# Side-chain replacements in a minibinder against an ABC transporter-related protein

The target was an ABC transporter-related protein from Thermoproteota, possibly a single domain of it.

Target sequence: MYRGVVKSFGGVTVLRNVDIDVDSCEIVALLGPNGSGKSTLFKMSIGVVKPDSGFIRVGGIDPVSNPVEARRAVGYLPEEPLIYESLLLEEYLSFVLSVYGVKASVDEVRGVVRALGLEEHMGKFMGELSYGNKRKAMIATIILRDPKILVLDEVFSGLDVASVKIIRSWLEEKRSRGAAIIFSTHVLPIAEAVADRIVVINNGEIVVSAKPNELKDFFKSRNLEDIYLRLTGYRSEYEEIIRALGHR

Starting binder sequence: PLEELEESIDQFVDGFMSVRNARYSDRELIRLLLKVFKDLYYDPIDDEDELEAMVDRALEVVRERDQ

This is the structural model for those sequences.
Amino acid sequence: MYRGVVKSFGGVTVLRNVDIDVDSCEIVALLGPNGSGKSTLFKMSIGVVKPDSGFIRVGGIDPVSNPVEARRAVGYLPEEPLIYESLLLEEYLSFVLSVYGVKASVDEVRGVVRALGLEEHMGKFMGELSYGNKRKAMIATIILRDPKILVLDEVFSGLDVASVKIIRSWLEEKRSRGAAIIFSTHVLPIAEAVADRIVVINNGEIVVSAKPNELKDFFKSRNLEDIYLRLTGYRSEYEEIIRALGHR
Amino acid sequence: PLEELEESIDQFVDGFMSVRNARYSDRELIRLLLKVFKDLYYDPIDDEDELEAMVDRALEVVRERDQ
């Protein structure tokens, strides 16, 4: 839950009084262009970034005053993979699970590793992994931690079709078991299919918050991508590019 | 910083014990894992003296457990 959140960096305002609620059993997709404030907002959920005004609550925890407790309660996926080049993948997984006190059985760990296609990479250094496999390794730790709050930045980035299906099914199962989920993605069809509510942020402001079908009805459009382009001002740029390609 | 490590020192050392190996000395491995640990809290390491103080503290706990 984010209430009245304001943030500036070096005099540049990034968040301009943002309110977002994510209920239990709810999947929220946060959409917006790069630089609109999405990653900044997600970092506040774990106390990495502190708001200039307003407040955050995650599972009743204030991450500003209790950052360690918030980081243990929240399954946070950053947009950029953290680089652990000198550890084997199996060492990375073992260490992270130990730090969080995860009590998953060997069979549970093996099942998640196999499902994400990581089994053949367990003996490789993290530096040898592709971008997508680094992200899957981080997602595997979150799945095994089984947190009730998920904050997932660009969760589908770098994933193949099979992995996208697995992660989508995981999010739907977590929702059915009471999780509160907020994620970002640039893959709008997936956001439309998975999310209970679409939130669009632009220039640090919430432009809209509604169910996918409510957005389509309000804008008289069958296409969430078209609605998104209108709300974020990318429509003119998109049309110029298409015209240039067609003019050839 | 060091205060955040103290809150989780036992869990950090448990993690170290689970991946302890011959490829690295205890000090080398603790240093690498502290970078992972601070990245899990998403608070980049920015001070070499603070890092070495954290390494020294973790080594102290490891030695206590080895006894």

Every structure and effect reported here was computed by a prediction model rather than measured.

## G to V at position 15 and R to N at position 23

Predicted binding after these two replacements was greatly reduced. In the starting binder, G15 in helix 1 made a backbone hydrogen bond to target S98, and R23 in the following loop formed a salt bridge with target E91.

The variant could not be placed reliably on the target, so its contacts were unknown. Branched valine may have crowded a spot where glycine fitted, and neutral asparagine could not preserve a charge pair, but their effects were not separated. The starting sequence remained the working design.

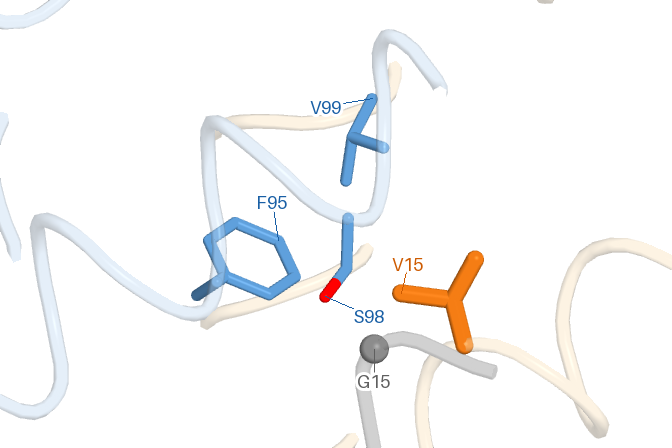
G to V at binder position 15, with the old residue in gray, the new one in orange, and target F95, S98 and V99 in blue. Each close-up shows one of several predicted models, with close polar atoms joined by dashes; the discussion ignores those that don't recur across predictions.

## F to R at position 16 and L to V at position 33

With this pair in place, the binder was expected to bind far worse. Its F16 in helix 1 had only grazed target F95, while L33 in helix 2 had rested against target L87 and F95.

No dependable arrangement of the complex emerged. A shorter side chain at 33 could have left a gap, and a charge at 16 could have disturbed nearby nonpolar packing. Neither replacement was kept.

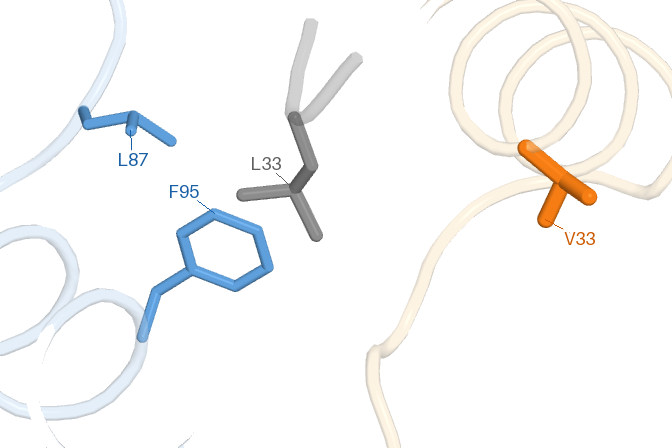
L to V at binder position 33 near target L87 and F95, with the variant overlaid on the earlier design's pose.

## R to L at position 23

This replacement made the binder less sticky toward the target in the prediction. Leucine could not reproduce the salt bridge from binder R23 to target E91, and the binding geometry became uncertain. The result suggested that a positive charge near E91 was useful, and the working design retained R23.

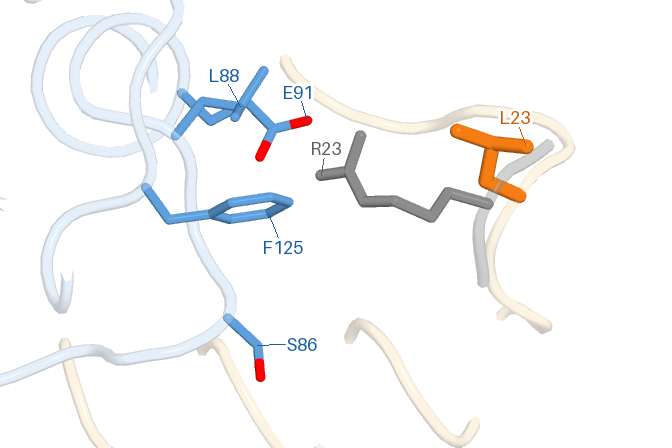
R to L at binder position 23, with target S86, L88, E91 and F125.

## Y to F at position 41

When this replacement was introduced, the modelled complex was much tighter. Binder Y41, at the end of helix 2, had lain against target V68 and R71. F41 kept the backbone hydrogen bond to R71 but settled against target R72, V99 and Y100. Nearby, binder D39 gained a hydrogen bond to target Y84, and binder Y42 gained contact with target V68 and a backbone hydrogen bond to R71.

Phenylalanine is tyrosine without the hydroxyl, a group that is costly to bury without a partner. Removing it probably let the ring occupy a more hydrophobic site. This variant became the working design.

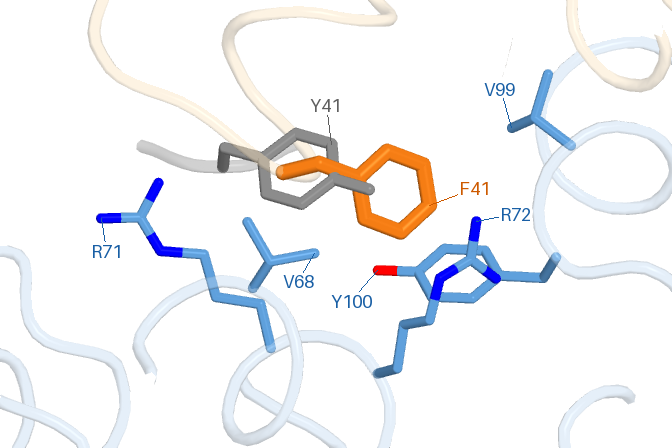
Y to F at binder position 41, with target V68, R71, R72, V99 and Y100.

## F to W at position 41

Given tryptophan here, computed binding dropped. Binder W41 touched target V68, R71 and R72 and kept the backbone hydrogen bond, but it lacked the packing of F41 against V99 and Y100. Among other shifts, target R72 took a hydrogen bond from binder S8 in place of Q11. The larger ring seemed a poorer fit for the site, so F41 stayed.

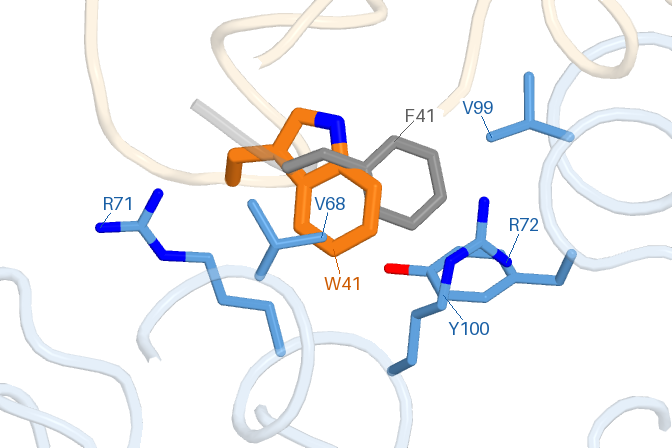
F to W at binder position 41, with target V68, R71, R72, V99 and Y100.

## Y to R at position 24

Predicted binding after this loop replacement improved. Binder Y24 had hydrogen-bonded to the backbone of target S86. R24 preserved that bond, and also lay against target E91 and formed a salt bridge with it. Binder Q11 gained packing and a hydrogen bond at target V99.

There were losses too, including the salt bridges from binder R23 to target E91 and from binder D43 to target R71. The net gain may have come from one long, positive side chain serving both a backbone carbonyl and an acid. R24 joined F41 in the working design.

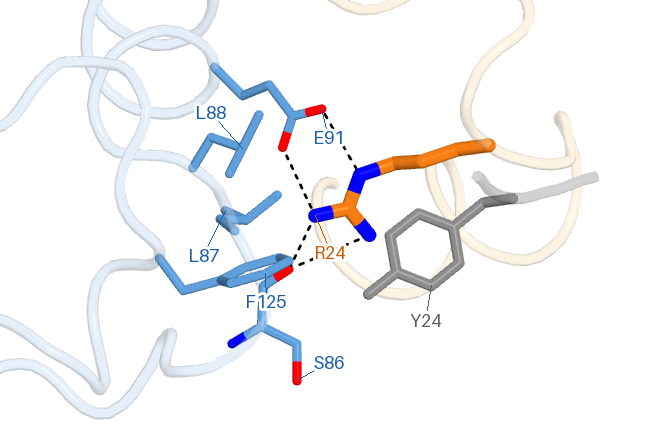
Y to R at binder position 24, with target S86, L87, L88, E91 and F125.

## S to V at position 18 and K to F at position 38

With both in place, the binder was predicted to bind better. Its S18 in helix 1 had by then only brushed target S94, F95 and S98, and V18 likewise only brushed S94 and S98. Position 38 in helix 2 had no lasting target contact before or after.

The contacts did not explain the gain, and neither replacement could be credited alone. Both were carried into the working design.

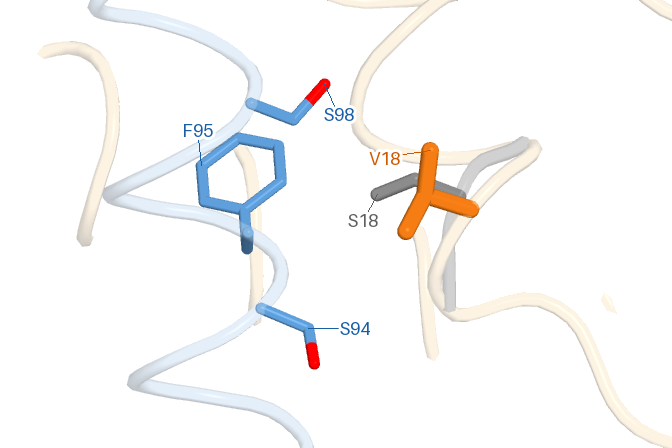
S to V at binder position 18, with target S94, F95 and S98.

## F to Q at position 12

Glutamine here lowered the binder's expected grip on the target. Binder F12 in helix 1 had packed against target F95, whereas Q12 hardly reached it. A flexible, polar amide was probably a poorer cover for that aromatic surface than another ring. The working design kept F12.

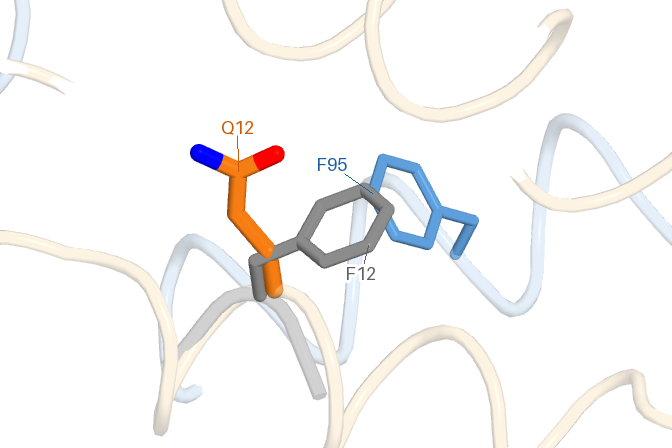
F to Q at binder position 12, beside target F95.

## G to A at position 15

When alanine was introduced, the modelled complex was about as tight as before. Binder G15 had only light contact with target F95, S98 and V99 in the working design. A15 pressed against all three, while binder Q11 lost its packing against V99.

There was apparently room for a methyl group, but added contact did not amount to a net gain. G15 was retained.

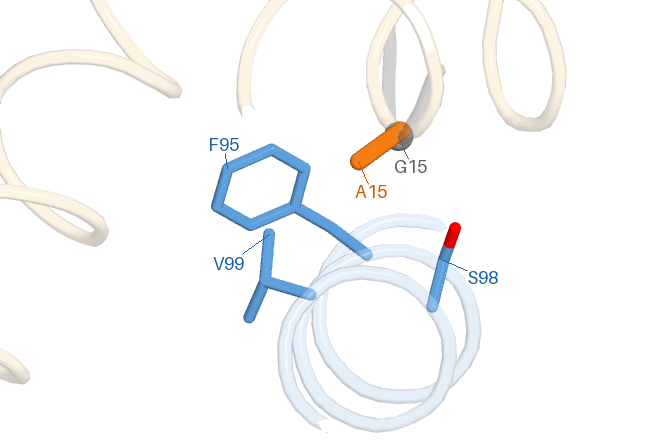
G to A at binder position 15, with target F95, S98 and V99.

## D to Y at position 14 and L to K at position 40

Computed binding fell with this pair. Binder position 14 in helix 1 just skimmed target S98 as either residue. In helix 2, binder L40 had nestled against target V96 and Y100, and K40 kept those contacts while adding a hydrogen bond to target Y92.

Placing a charge among nonpolar groups may have cost more than the new bond repaid, although a contribution from Y14 could not be excluded. Both replacements were dropped.

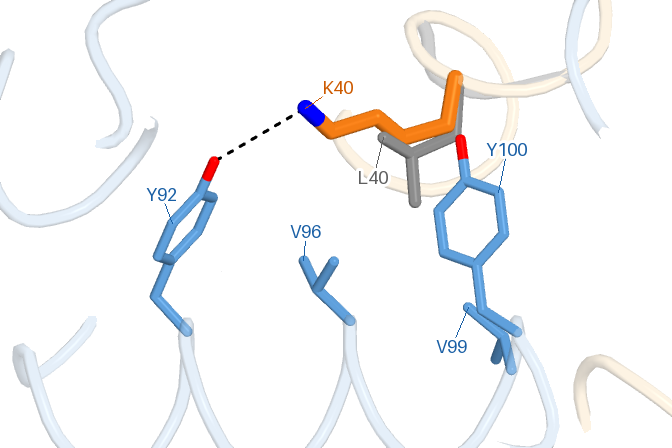
L to K at binder position 40, with target Y92, V96, V99 and Y100.

## R to K at position 23 and F to D at position 41

Predicted binding after these replacements was sharply reduced. Binder R23 no longer had a stable target contact in the working design, and K23 had none either. Binder D41 made a backbone hydrogen bond to target R71 but gave up the ring's packing against R72, V99 and Y100. Binder Y42 also shifted from target V68 and R71 toward I46 and V48.

Putting a small acid in the ring's place was the likelier cause, though this design did not isolate it. The working design was unchanged.

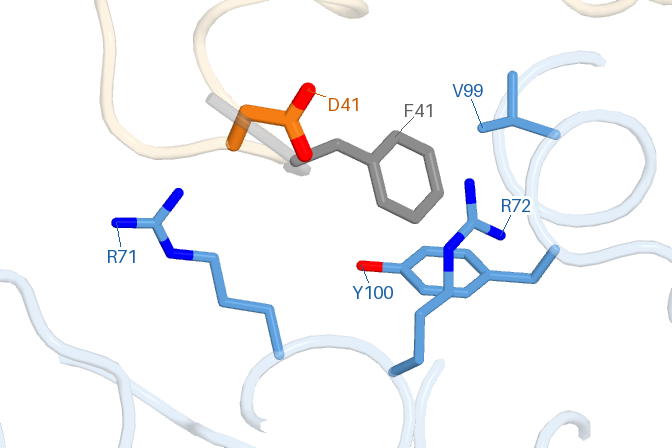
F to D at binder position 41, with target R71, R72, V99 and Y100.

## F to S at position 41

With serine in place, the binder was expected to bind far worse. Like D41, binder S41 made only a backbone hydrogen bond to target R71, and binder Y42 shifted in the same way. New contact between binder L40 and target V99 did not make up the difference.

Because serine is neutral and was the sole replacement, losing the ring appeared sufficient for a large decline, even without an added charge. F41 stayed.

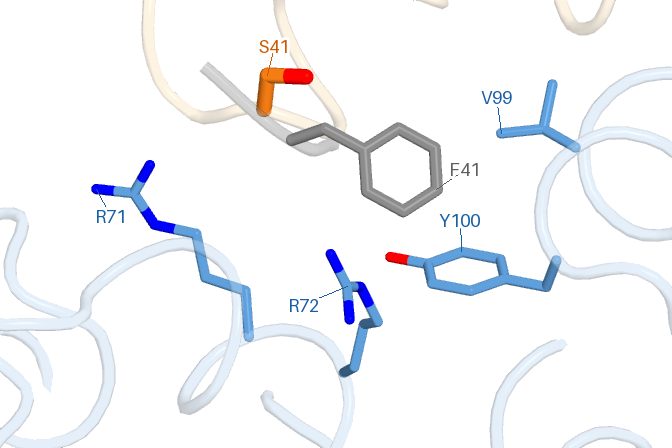
F to S at binder position 41, with target R71, R72, V99 and Y100.

## D to W at position 43

This replacement left the binder about equally sticky in the prediction. Its loop residue D43 formed a salt bridge with target R71 in the working design, while W43 made only glancing contact with target G47 and R71. That bridge probably contributed little, as is common when water competes for the charges. W43 was not adopted.

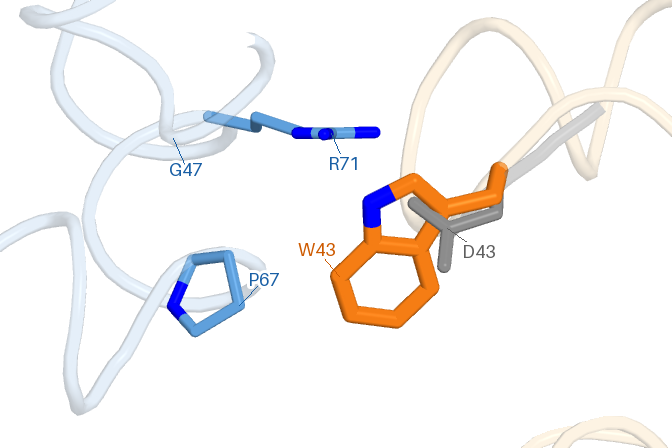
D to W at binder position 43, with target G47, P67 and R71.

## Q to E at position 11 and Y to E at position 42

When both glutamates were introduced, the modelled complex was much weaker. Binder Q11 in helix 1 had hydrogen-bonded to target R72 and the backbone of V99, but E11 scarcely met either. Binder Y42 had engaged target V68 and R71, whereas E42 lay against I46, V48 and Y76. Binder F41 also lost its seat on target V99 and Y100.

Charged glutamate cannot donate a side-chain hydrogen bond as glutamine can, and it suits nonpolar neighbors poorly. Either replacement could therefore have done the damage, and neither was kept.

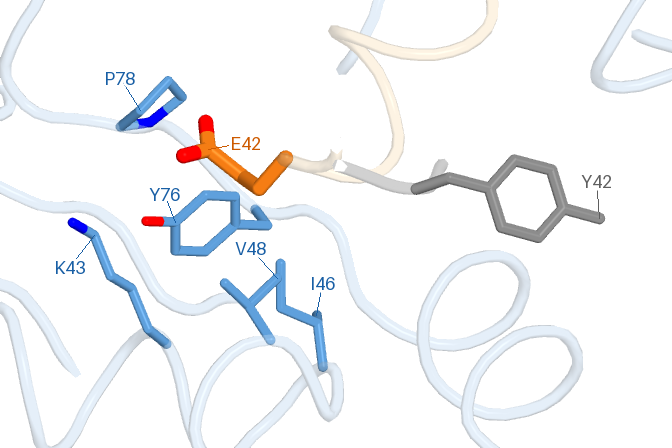
Y to E at binder position 42 near target K43, I46, V48, Y76 and P78, with the old binder overlaid on the new pose.

## L to M at position 32

Given methionine here, computed binding stayed about level. Binder L32 and M32 in helix 2 both rested against target S86 and L87, suggesting that either medium-sized nonpolar side chain could do the job. The working design kept L32.

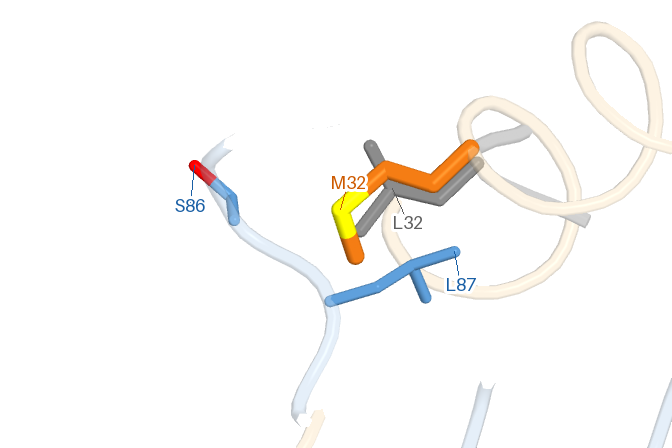
L to M at binder position 32, with target S86 and L87.

## The final design and what the predictions favored

The best design overall carried V18, R24, F38 and F41. It had a confidently modelled interface and was predicted to bind far better than the start.

Final binder sequence: PLEELEESIDQFVDGFMVVRNARRSDRELIRLLLKVFFDLFYDPIDDEDELEAMVDRALEVVRERDQ

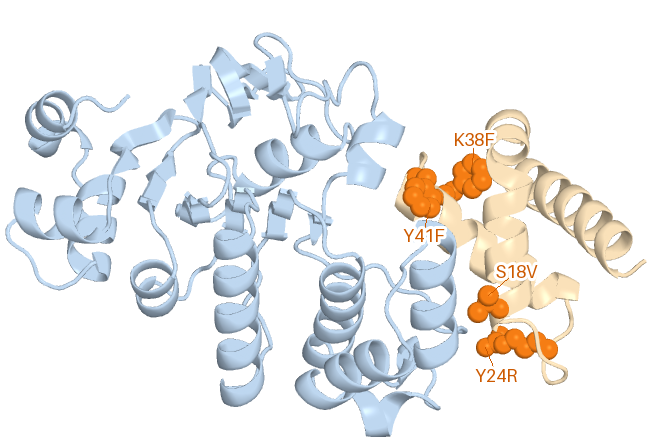
The whole final complex, with the target in pale blue, the binder in pale orange, and side chains that differ from the start as orange spheres.

The predictions favored a hydrophobic binder face, with F12, V19, L33, V36 and F37 gathered around target F95, L40 against V96 and Y100, and leucine or methionine at 32 against S86 and L87. The clearest preference was for phenylalanine at binder position 41, where it reached target V99 and Y100 and outperformed tyrosine, tryptophan and serine.

Around that face, they favored arginine at binder position 24, linking target S86 and E91. Binder Q11, D39 and Y42 supplied further hydrogen bonds, and V18 and F38 helped as a pair for reasons the contacts left open. Alanine at 15 and tryptophan at 43 were tolerated without benefit.

The predictions argued against small polar residues at binder position 41, glutamine at 12, and leaving target E91 without a positive partner. Less certainly, because each was tested only in a pair, they also disfavored charges at 11, 16, 40 and 42, and valine at 15 or 33.